Interviewer: The target is the plasmid stabilization system protein ParE from Brevundimonas viscosa.

Target sequence: MTNPLPVRVLPAARVDQARLAAYLAGRSPEAAARAIDVLREAFRRLSRHPALGRPVGNARHELSVRFGGGGYVIQYRVDPDAVIVVRVFHSRERRPRF

Starting binder: MDELTDEEAVEELEELFTSLAERLRKKKGGKKALGKAIDELKKAFTELDPAQAKIFTTAFNRFRKKYAKKQA

Predicted structure:
């Protein structure tokens, strides 16, 4: 068993999480809580399996996770001592291609 | 690069709380619903590291001060 890497979530990704959760909270606070839990579990998966996401260039990866009728995309990089979560998008958001 | 300073993150979160409040203001029982939504968001972030938990609470406190003034 390989040692898990700690996951560090950058401030921009934290604001992304809050933005996505606030959108849901206006309709269902319970759905907002579940979305945060889904993302937290995805971060645990990346801790154990840093290469799980698809490479998207410039040393970044993307992991898609399902939630409700859509989902989220976690954009991250793998540093020698940590997985760095850079951004979190809704699956329907446009994002730069590298 | 989408880097944010702590102060920029506080400002973004404060605006998110304001937007949530405005969406819920138009609903019957909106004040109670806003309180519940904020409580659920707080619970969902209880595992934040201390620095990022401080960003959340700073933003929430600023929002509360401004929103209470606007309702008066």
């Amino acid at each position: 068993m390989t040692n898990p890497l700690p996951v560090r979530v950058l401030p921009a990704a934290r604001v992304d999480q809050a933005r996505l959760a606030a959108y849901l909270a206006g309709r269902s606070p319970e759905a907002a809580a579940r979305a945060i839990d889904v993302l937290r579990e995805a971060f645990r998966r990346l801790s154990r399996h840093p290469a799980l996401g698809r490479p998207v260039g410039n040393a970044r990866h993307e992991l898609s996770v399902r939630f409700g009728g859509g989902g989220y995309v976690i954009q991250y990089r793998v540093d020698p001592d940590a997985v760095i979560v850079v951004r979190v998008f809704h699956s329907r958001e446009r994002r730069p291609r590298f | 690069m989408d880097e944010l300073t702590d102060e920029e993150a506080v400002e973004e979160l404060e605006e998110l709380f304001t937007s949530l409040a405005e969406r819920l203001r138009k609903k019957k029982g909106g004040k109670k619903a806003l309180g519940k939504a904020i409580d659920e968001l707080k619970k969902a972030f209880t595992e934040l590291d201390p620095a990022q938990a401080k960003i959340f609470t700073t933003a929430f406190n600023r929002f509360r001060k401004k929103y209470a003034k606007k309702q008066a």

Designer: All the structures, and every verdict on whether binding rises, falls or holds, are computed rather than measured.

Interviewer: The first mutant takes the binder's Ala37 to Ile. In helix 2, the alanine only grazes the target's Ala25. Is predicted binding weaker or stronger?

Designer: Stronger. The isoleucine rests against the target's Pro29 and Ala32, probably filling a nonpolar space that a methyl group cannot. This mutant becomes the template for further substitutions.

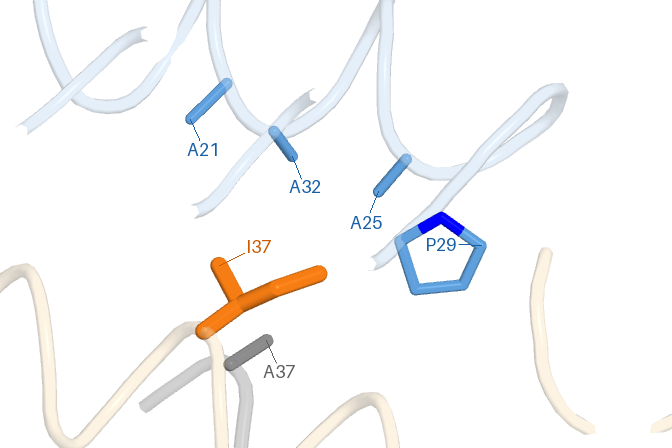
Ala37 to Ile near the target's Ala21, Ala25, Pro29 and Ala32, with the old side chain gray, the new one orange and target residues blue. Each close-up shows one of several predicted models, with close polar atoms joined by dashes; the text follows the consensus of the predictions, so the two can differ.

Interviewer: The binder's Ser19, in helix 1, has no lasting contact with the target. Which way does binding move with Ser19 to Glu?

Designer: Neither way appreciably, in the prediction. The glutamate finds no steady partner either, so the template keeps serine.

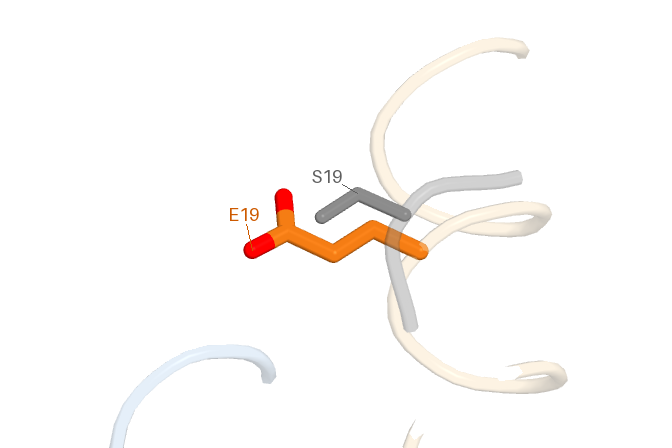
Ser19 to Glu, with no target residue near enough to draw.

Interviewer: In binder helix 2, Glu40 lies against the target's Ala33 and Ile36 and forms a salt bridge with its Arg40. With Glu40 to Ala alone, would binding stay the same?

Designer: Yes, it is predicted to stay about level. Alanine retains only the Ile36 contact, and the binder's Ile55 leaves the target's Pro11. The salt bridge seems dispensable, perhaps because exposed charges are already well satisfied by water. The template is unchanged.

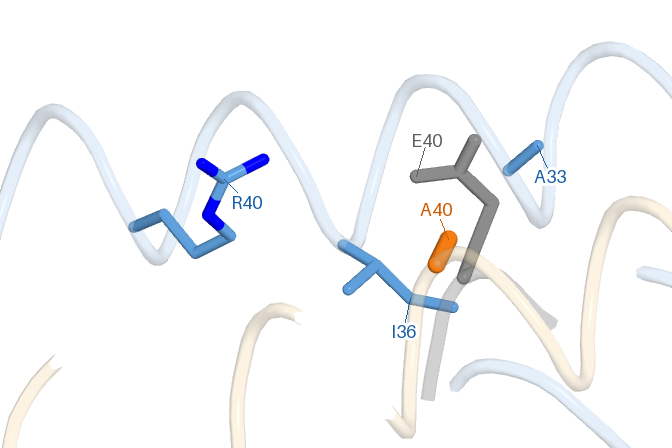
Glu40 to Ala beside the target's Ala33, Ile36 and Arg40.

Interviewer: Glu12, in binder helix 1, leans on the target's Val15. Weaker or stronger with Glu12 to Lys?

Designer: Neither, as modelled. Lysine leans on the same valine, suggesting that the carbon stem matters more than the charge at its tip. Glu12 stays.

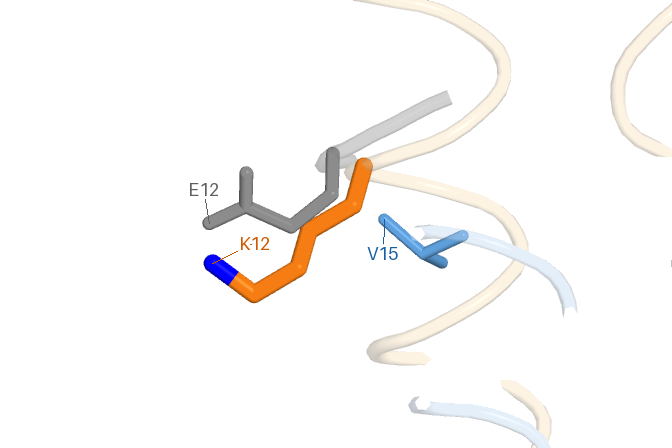
Glu12 to Lys beside the target's Val15.

Interviewer: Ala44, in binder helix 2, touches the target's Arg40 and hydrogen-bonds through its backbone to Arg14. What direction does binding take with Ala44 to Ser?

Designer: Upward: predicted binding improves. Serine hydrogen-bonds to the target's Gln17, so the likely benefit is a polar partner gained with little extra bulk. Ser44 joins the template.

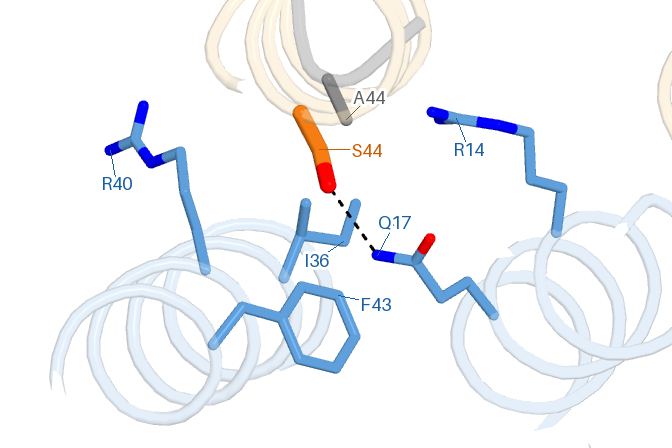
Ala44 to Ser among the target's Arg14, Gln17, Ile36, Arg40 and Phe43.

Interviewer: Now binder helix 2 takes Ile37 to Met, Leu41 to Lys and Phe45 to Asp together. On the target, Ile37 touches Pro29 and Ala32; Leu41 touches Gln17, Ala18 and Ile36; and Phe45 lies against Arg14, with a backbone hydrogen bond to it. Would binding hold?

Designer: No, it is predicted to fall sharply. Methionine shifts to the target's Ala21. Lysine keeps Gln17 and Ile36 but brings positive charge near Arg14, while aspartate forms a salt bridge with that arginine. The binder also loses Ser44's bond to Gln17, Glu47's packing against Arg40 and Leu48's against Val7. Charging a hydrophobic face is a plausible cause, though no single substitution can be blamed. None is kept.

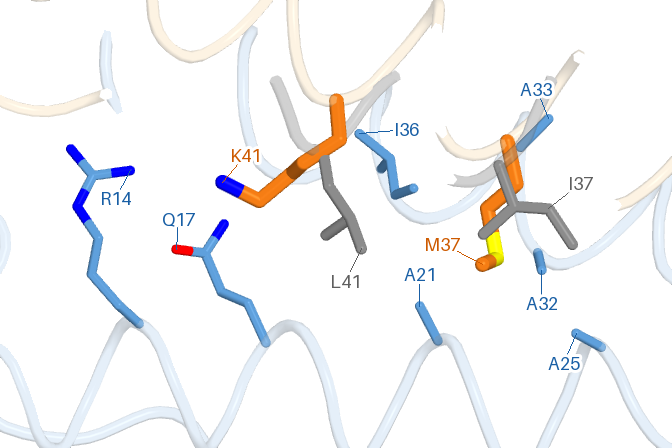
Ile37 to Met and Leu41 to Lys, with target residues including Arg14, Gln17, Ala21 and Ile36.

Interviewer: Another mutant combines Leu4 to Ile, Asp6 to Lys and Leu13 to Phe. The binder's Leu4, in the opening loop, covers the target's Pro11, Ala12 and Val15. In helix 1, Asp6 brushes Pro11 and Leu13 meets Val15. Weaker or stronger?

Designer: Much weaker, by prediction. On the target, isoleucine keeps only Pro11, lysine has no steady contact, and phenylalanine spreads across Arg14, Val15 and Ala18. The binder's Leu24 and Ile37 pick up the target's Ala25 and Ala33, but its Asp2 loses Val86 and the salt bridges to Arg60 and Arg87. Dislodging the opening loop may be the cost, though these substitutions cannot be separated. The template stands.

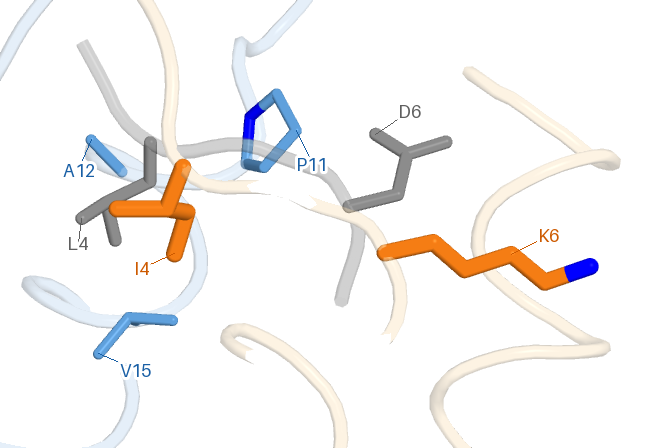
Leu4 to Ile and Asp6 to Lys near the target's Pro11, Ala12 and Val15.

Interviewer: Ala33, in binder helix 2, sits against the target's Pro29. Which way does Ala33 to Lys shift binding?

Designer: There is no clear predicted shift. Lysine keeps that contact and adds a salt bridge to the target's Glu30, perhaps too exposed to repay restraining a flexible side chain. Alanine remains.

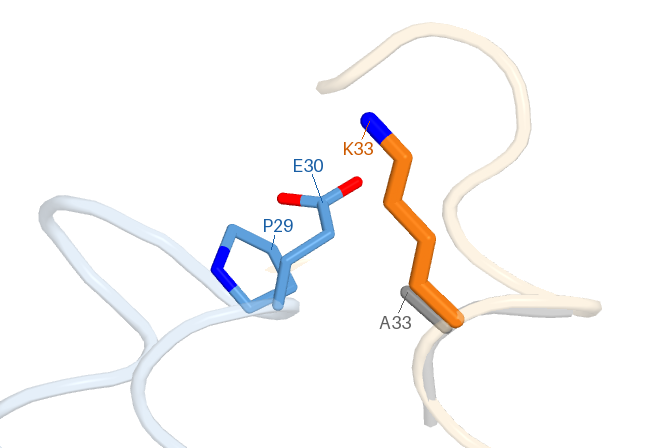
Ala33 to Lys beside the target's Pro29 and Glu30.

Interviewer: Leu16, in binder helix 1, rests on the target's Ala18 and Arg19. If Leu16 to Tyr were the only difference, would binding be the same?

Designer: Yes, roughly, in the model. Tyrosine keeps both and reaches the target's Val15, while the binder's Ile37 gains the target's Ala33. Leucine apparently covers this patch well enough, and it stays.

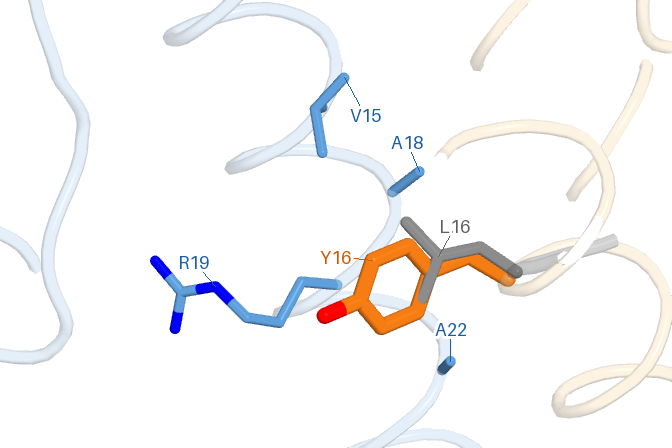
Leu16 to Tyr against the target's Val15, Ala18, Arg19 and Ala22.

Interviewer: Asp49, in the loop after binder helix 2, only skims the target's Val7 and Arg8. Weaker or stronger with Asp49 to Trp?

Designer: Weaker, the prediction says. Tryptophan does settle against both, so the contacts don't explain the loss. Aspartate may simply suit this turn into helix 3 better, and the template retains it.

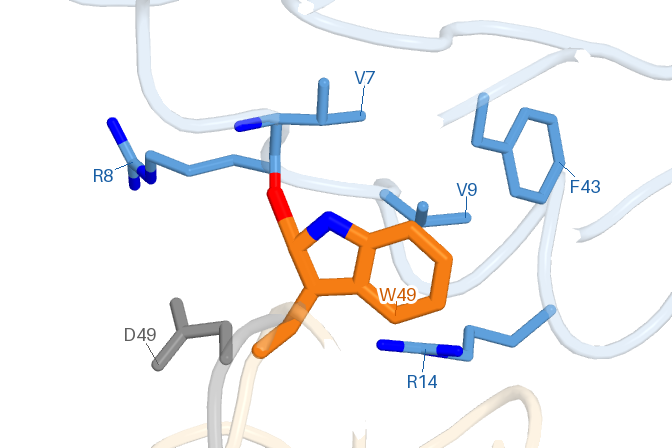
Asp49 to Trp near the target's Val7, Arg8, Val9, Arg14 and Phe43.

Interviewer: At the binder's tip, Met1 makes a backbone hydrogen bond to the target's Arg87. Up or down with Met1 to Ser?

Designer: Up: computed binding improves, and Ser1 is carried forward. The serine hardly meets Arg87 in this model, so the contacts offer no clear reason.

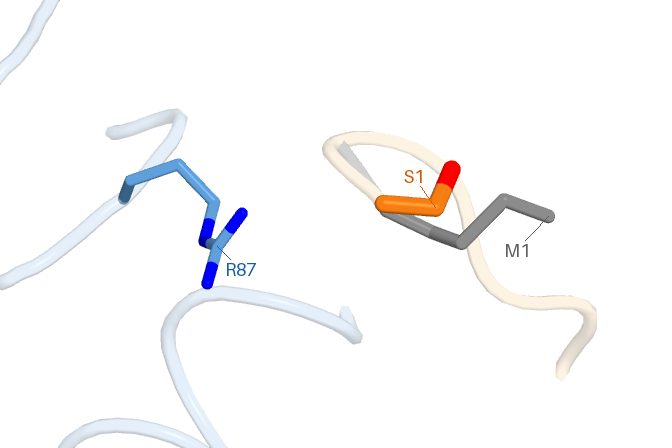
Met1 to Ser beside the target's Arg87.

Interviewer: Back in binder helix 2, Phe45 lies against the target's Arg14 and bonds to it through the backbone. Would binding be unchanged with Phe45 to Lys alone?

Designer: No, a large drop is predicted. Lysine scarcely reaches Arg14, although the binder's Ala9 gains the target's Pro11. An aromatic ring can shelter an arginine side chain, whereas lysine offers a like charge. The mutant containing Asp45 also fares badly, which fits a need for the ring more than for either charge. Phe45 stays.

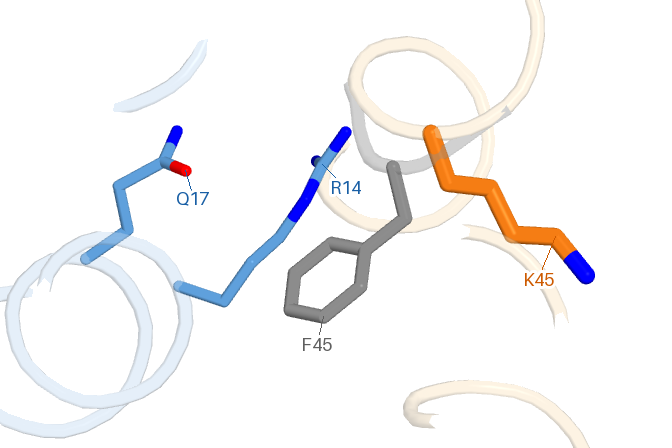
Phe45 to Lys near the target's Arg14 and Gln17.

Interviewer: Ile38, also in binder helix 2, makes no sustained target contact. Weaker or stronger with Ile38 to Leu?

Designer: Stronger, as computed. Leucine stays clear of the target too, but the binder's Ala9 now meets the target's Pro11. That contact also appears with Lys45, so it is a thin explanation. Leucine suits helices and may improve the binder's own packing. Leu38 enters the template.

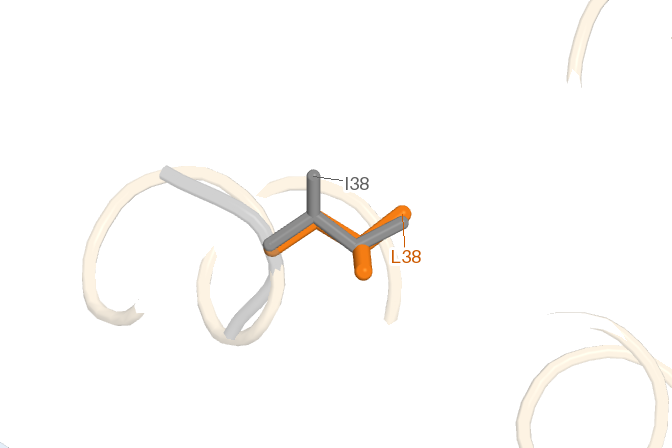
Ile38 to Leu, with no target residue close enough to show.

Interviewer: Consider Glu40 to His, Lys43 to Glu and Gln52 to Gly together. In binder helix 2, Glu40 touches the target's Ala33 and Ile36 and pairs with its Arg40, but sits near its negative Asp37; Lys43 just brushes that arginine. In helix 3, Gln52 grazes the target's Val9, Leu10, Pro11 and Arg14. Which way does binding go?

Designer: The prediction moves upward. Histidine keeps the packing and hydrogen-bonds to the target's Asp37, while Glu43 takes up a salt bridge to its Arg40. Glycine only skims the target's Arg14, and the binder's Ser44 loses a hydrogen bond to that residue. Better charge matching is plausible, but removing Glu40's charge with alanine brings no gain, and the credit cannot be divided. All three join the template.

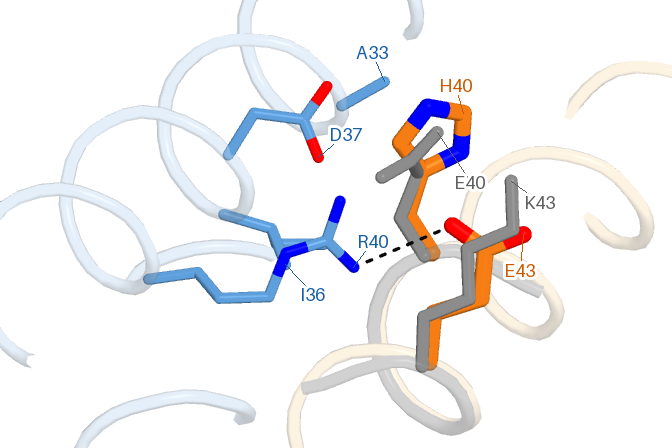
Glu40 to His and Lys43 to Glu facing the target's Ala33, Ile36, Asp37 and Arg40.

Interviewer: Lys27, in the loop after binder helix 1, touches the target's Gly26 and hydrogen-bonds to its backbone. Would Lys27 to Arg leave binding as it is?

Designer: Yes, little change is expected. Arginine rests on the target's Pro29 instead, apparently an even trade. Lysine is retained.

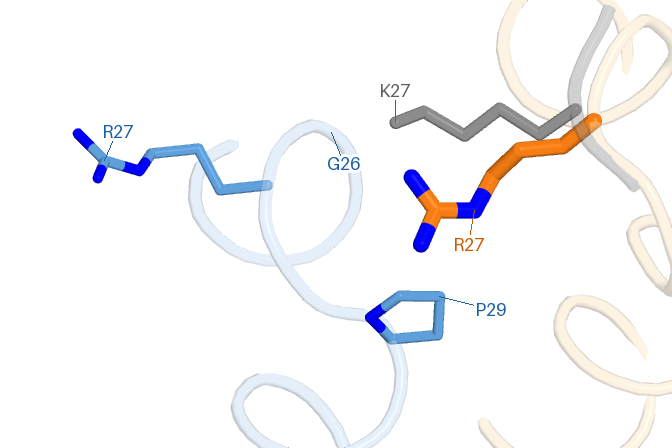
Lys27 to Arg near the target's Gly26, Arg27 and Pro29.

Interviewer: The binder's Leu16 still rests on the target's Ala18 and Arg19. Weaker or stronger with Leu16 to Tyr on this newer template?

Designer: Neither, according to the prediction. Tyrosine again adds the target's Val15. The binder's Arg23 gains the target's Gly26, and its Leu41 and Phe45 gain Gln17, but its Ser44 loses the backbone bond to Arg14. The extra bulk seems to rearrange contacts without net benefit, so Leu16 stays.

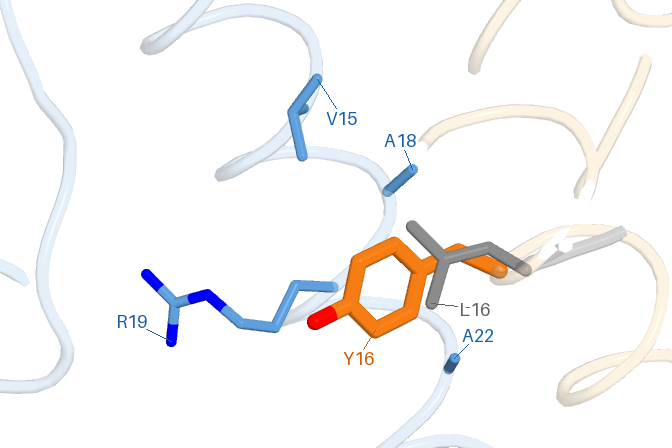
Leu16 to Tyr on the newer template, with the target's Val15, Ala18, Arg19 and Ala22.

Interviewer: Which design comes out best overall?

Designer: The template carrying Ser1, Ile37, Leu38, His40, Glu43, Ser44 and Gly52. It is predicted to bind far better than the starting design, with a confidently modelled interface.

Its sequence: SDELTDEEAVEELEELFTSLAERLRKKKGGKKALGKILDHLKESFTELDPAGAKIFTTAFNRFRKKYAKKQA

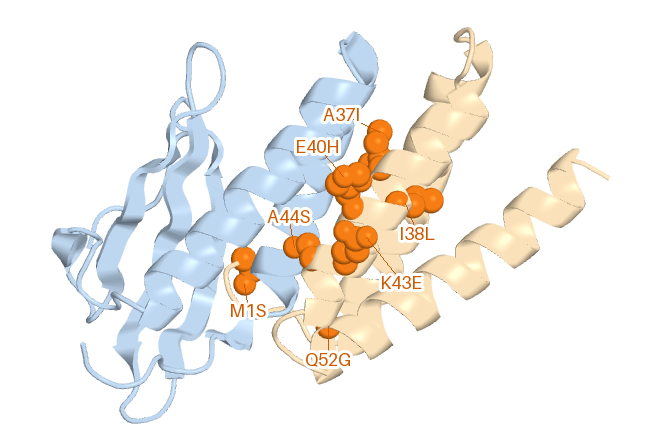
The final complex, with the target pale blue, the binder pale orange and side chains that differ from the start as orange spheres.

Interviewer: What does this target want from a binder?

Designer: The predictions favor a largely hydrophobic helix 2 face: Ile37 against the target's Pro29 and Ala32, Leu41 against its Ala18 and Ile36, and Phe45 against its Arg14. Beside these, a small hydroxyl at binder position 44 suits the target's Gln17. The binder's His40 meets the target's Asp37, and its Glu43 and Glu47 pair with Arg40, though His40 and Glu43 are only judged together with Gly52. Leu38 and Ser1 help for less evident reasons.

Elsewhere, the binder's Leu4, Leu13 and Leu16 cover the target's Pro11 to Arg19 stretch, while its Asp2 pairs with Arg60 and Arg87. The predictions argue against lysine at binder position 45 and tryptophan at 49 and, from combined substitutions, against charging the hydrophobic face or disturbing the opening loop. An extra salt bridge at the rim, or a larger side chain where leucine already fits, brings no clear predicted gain.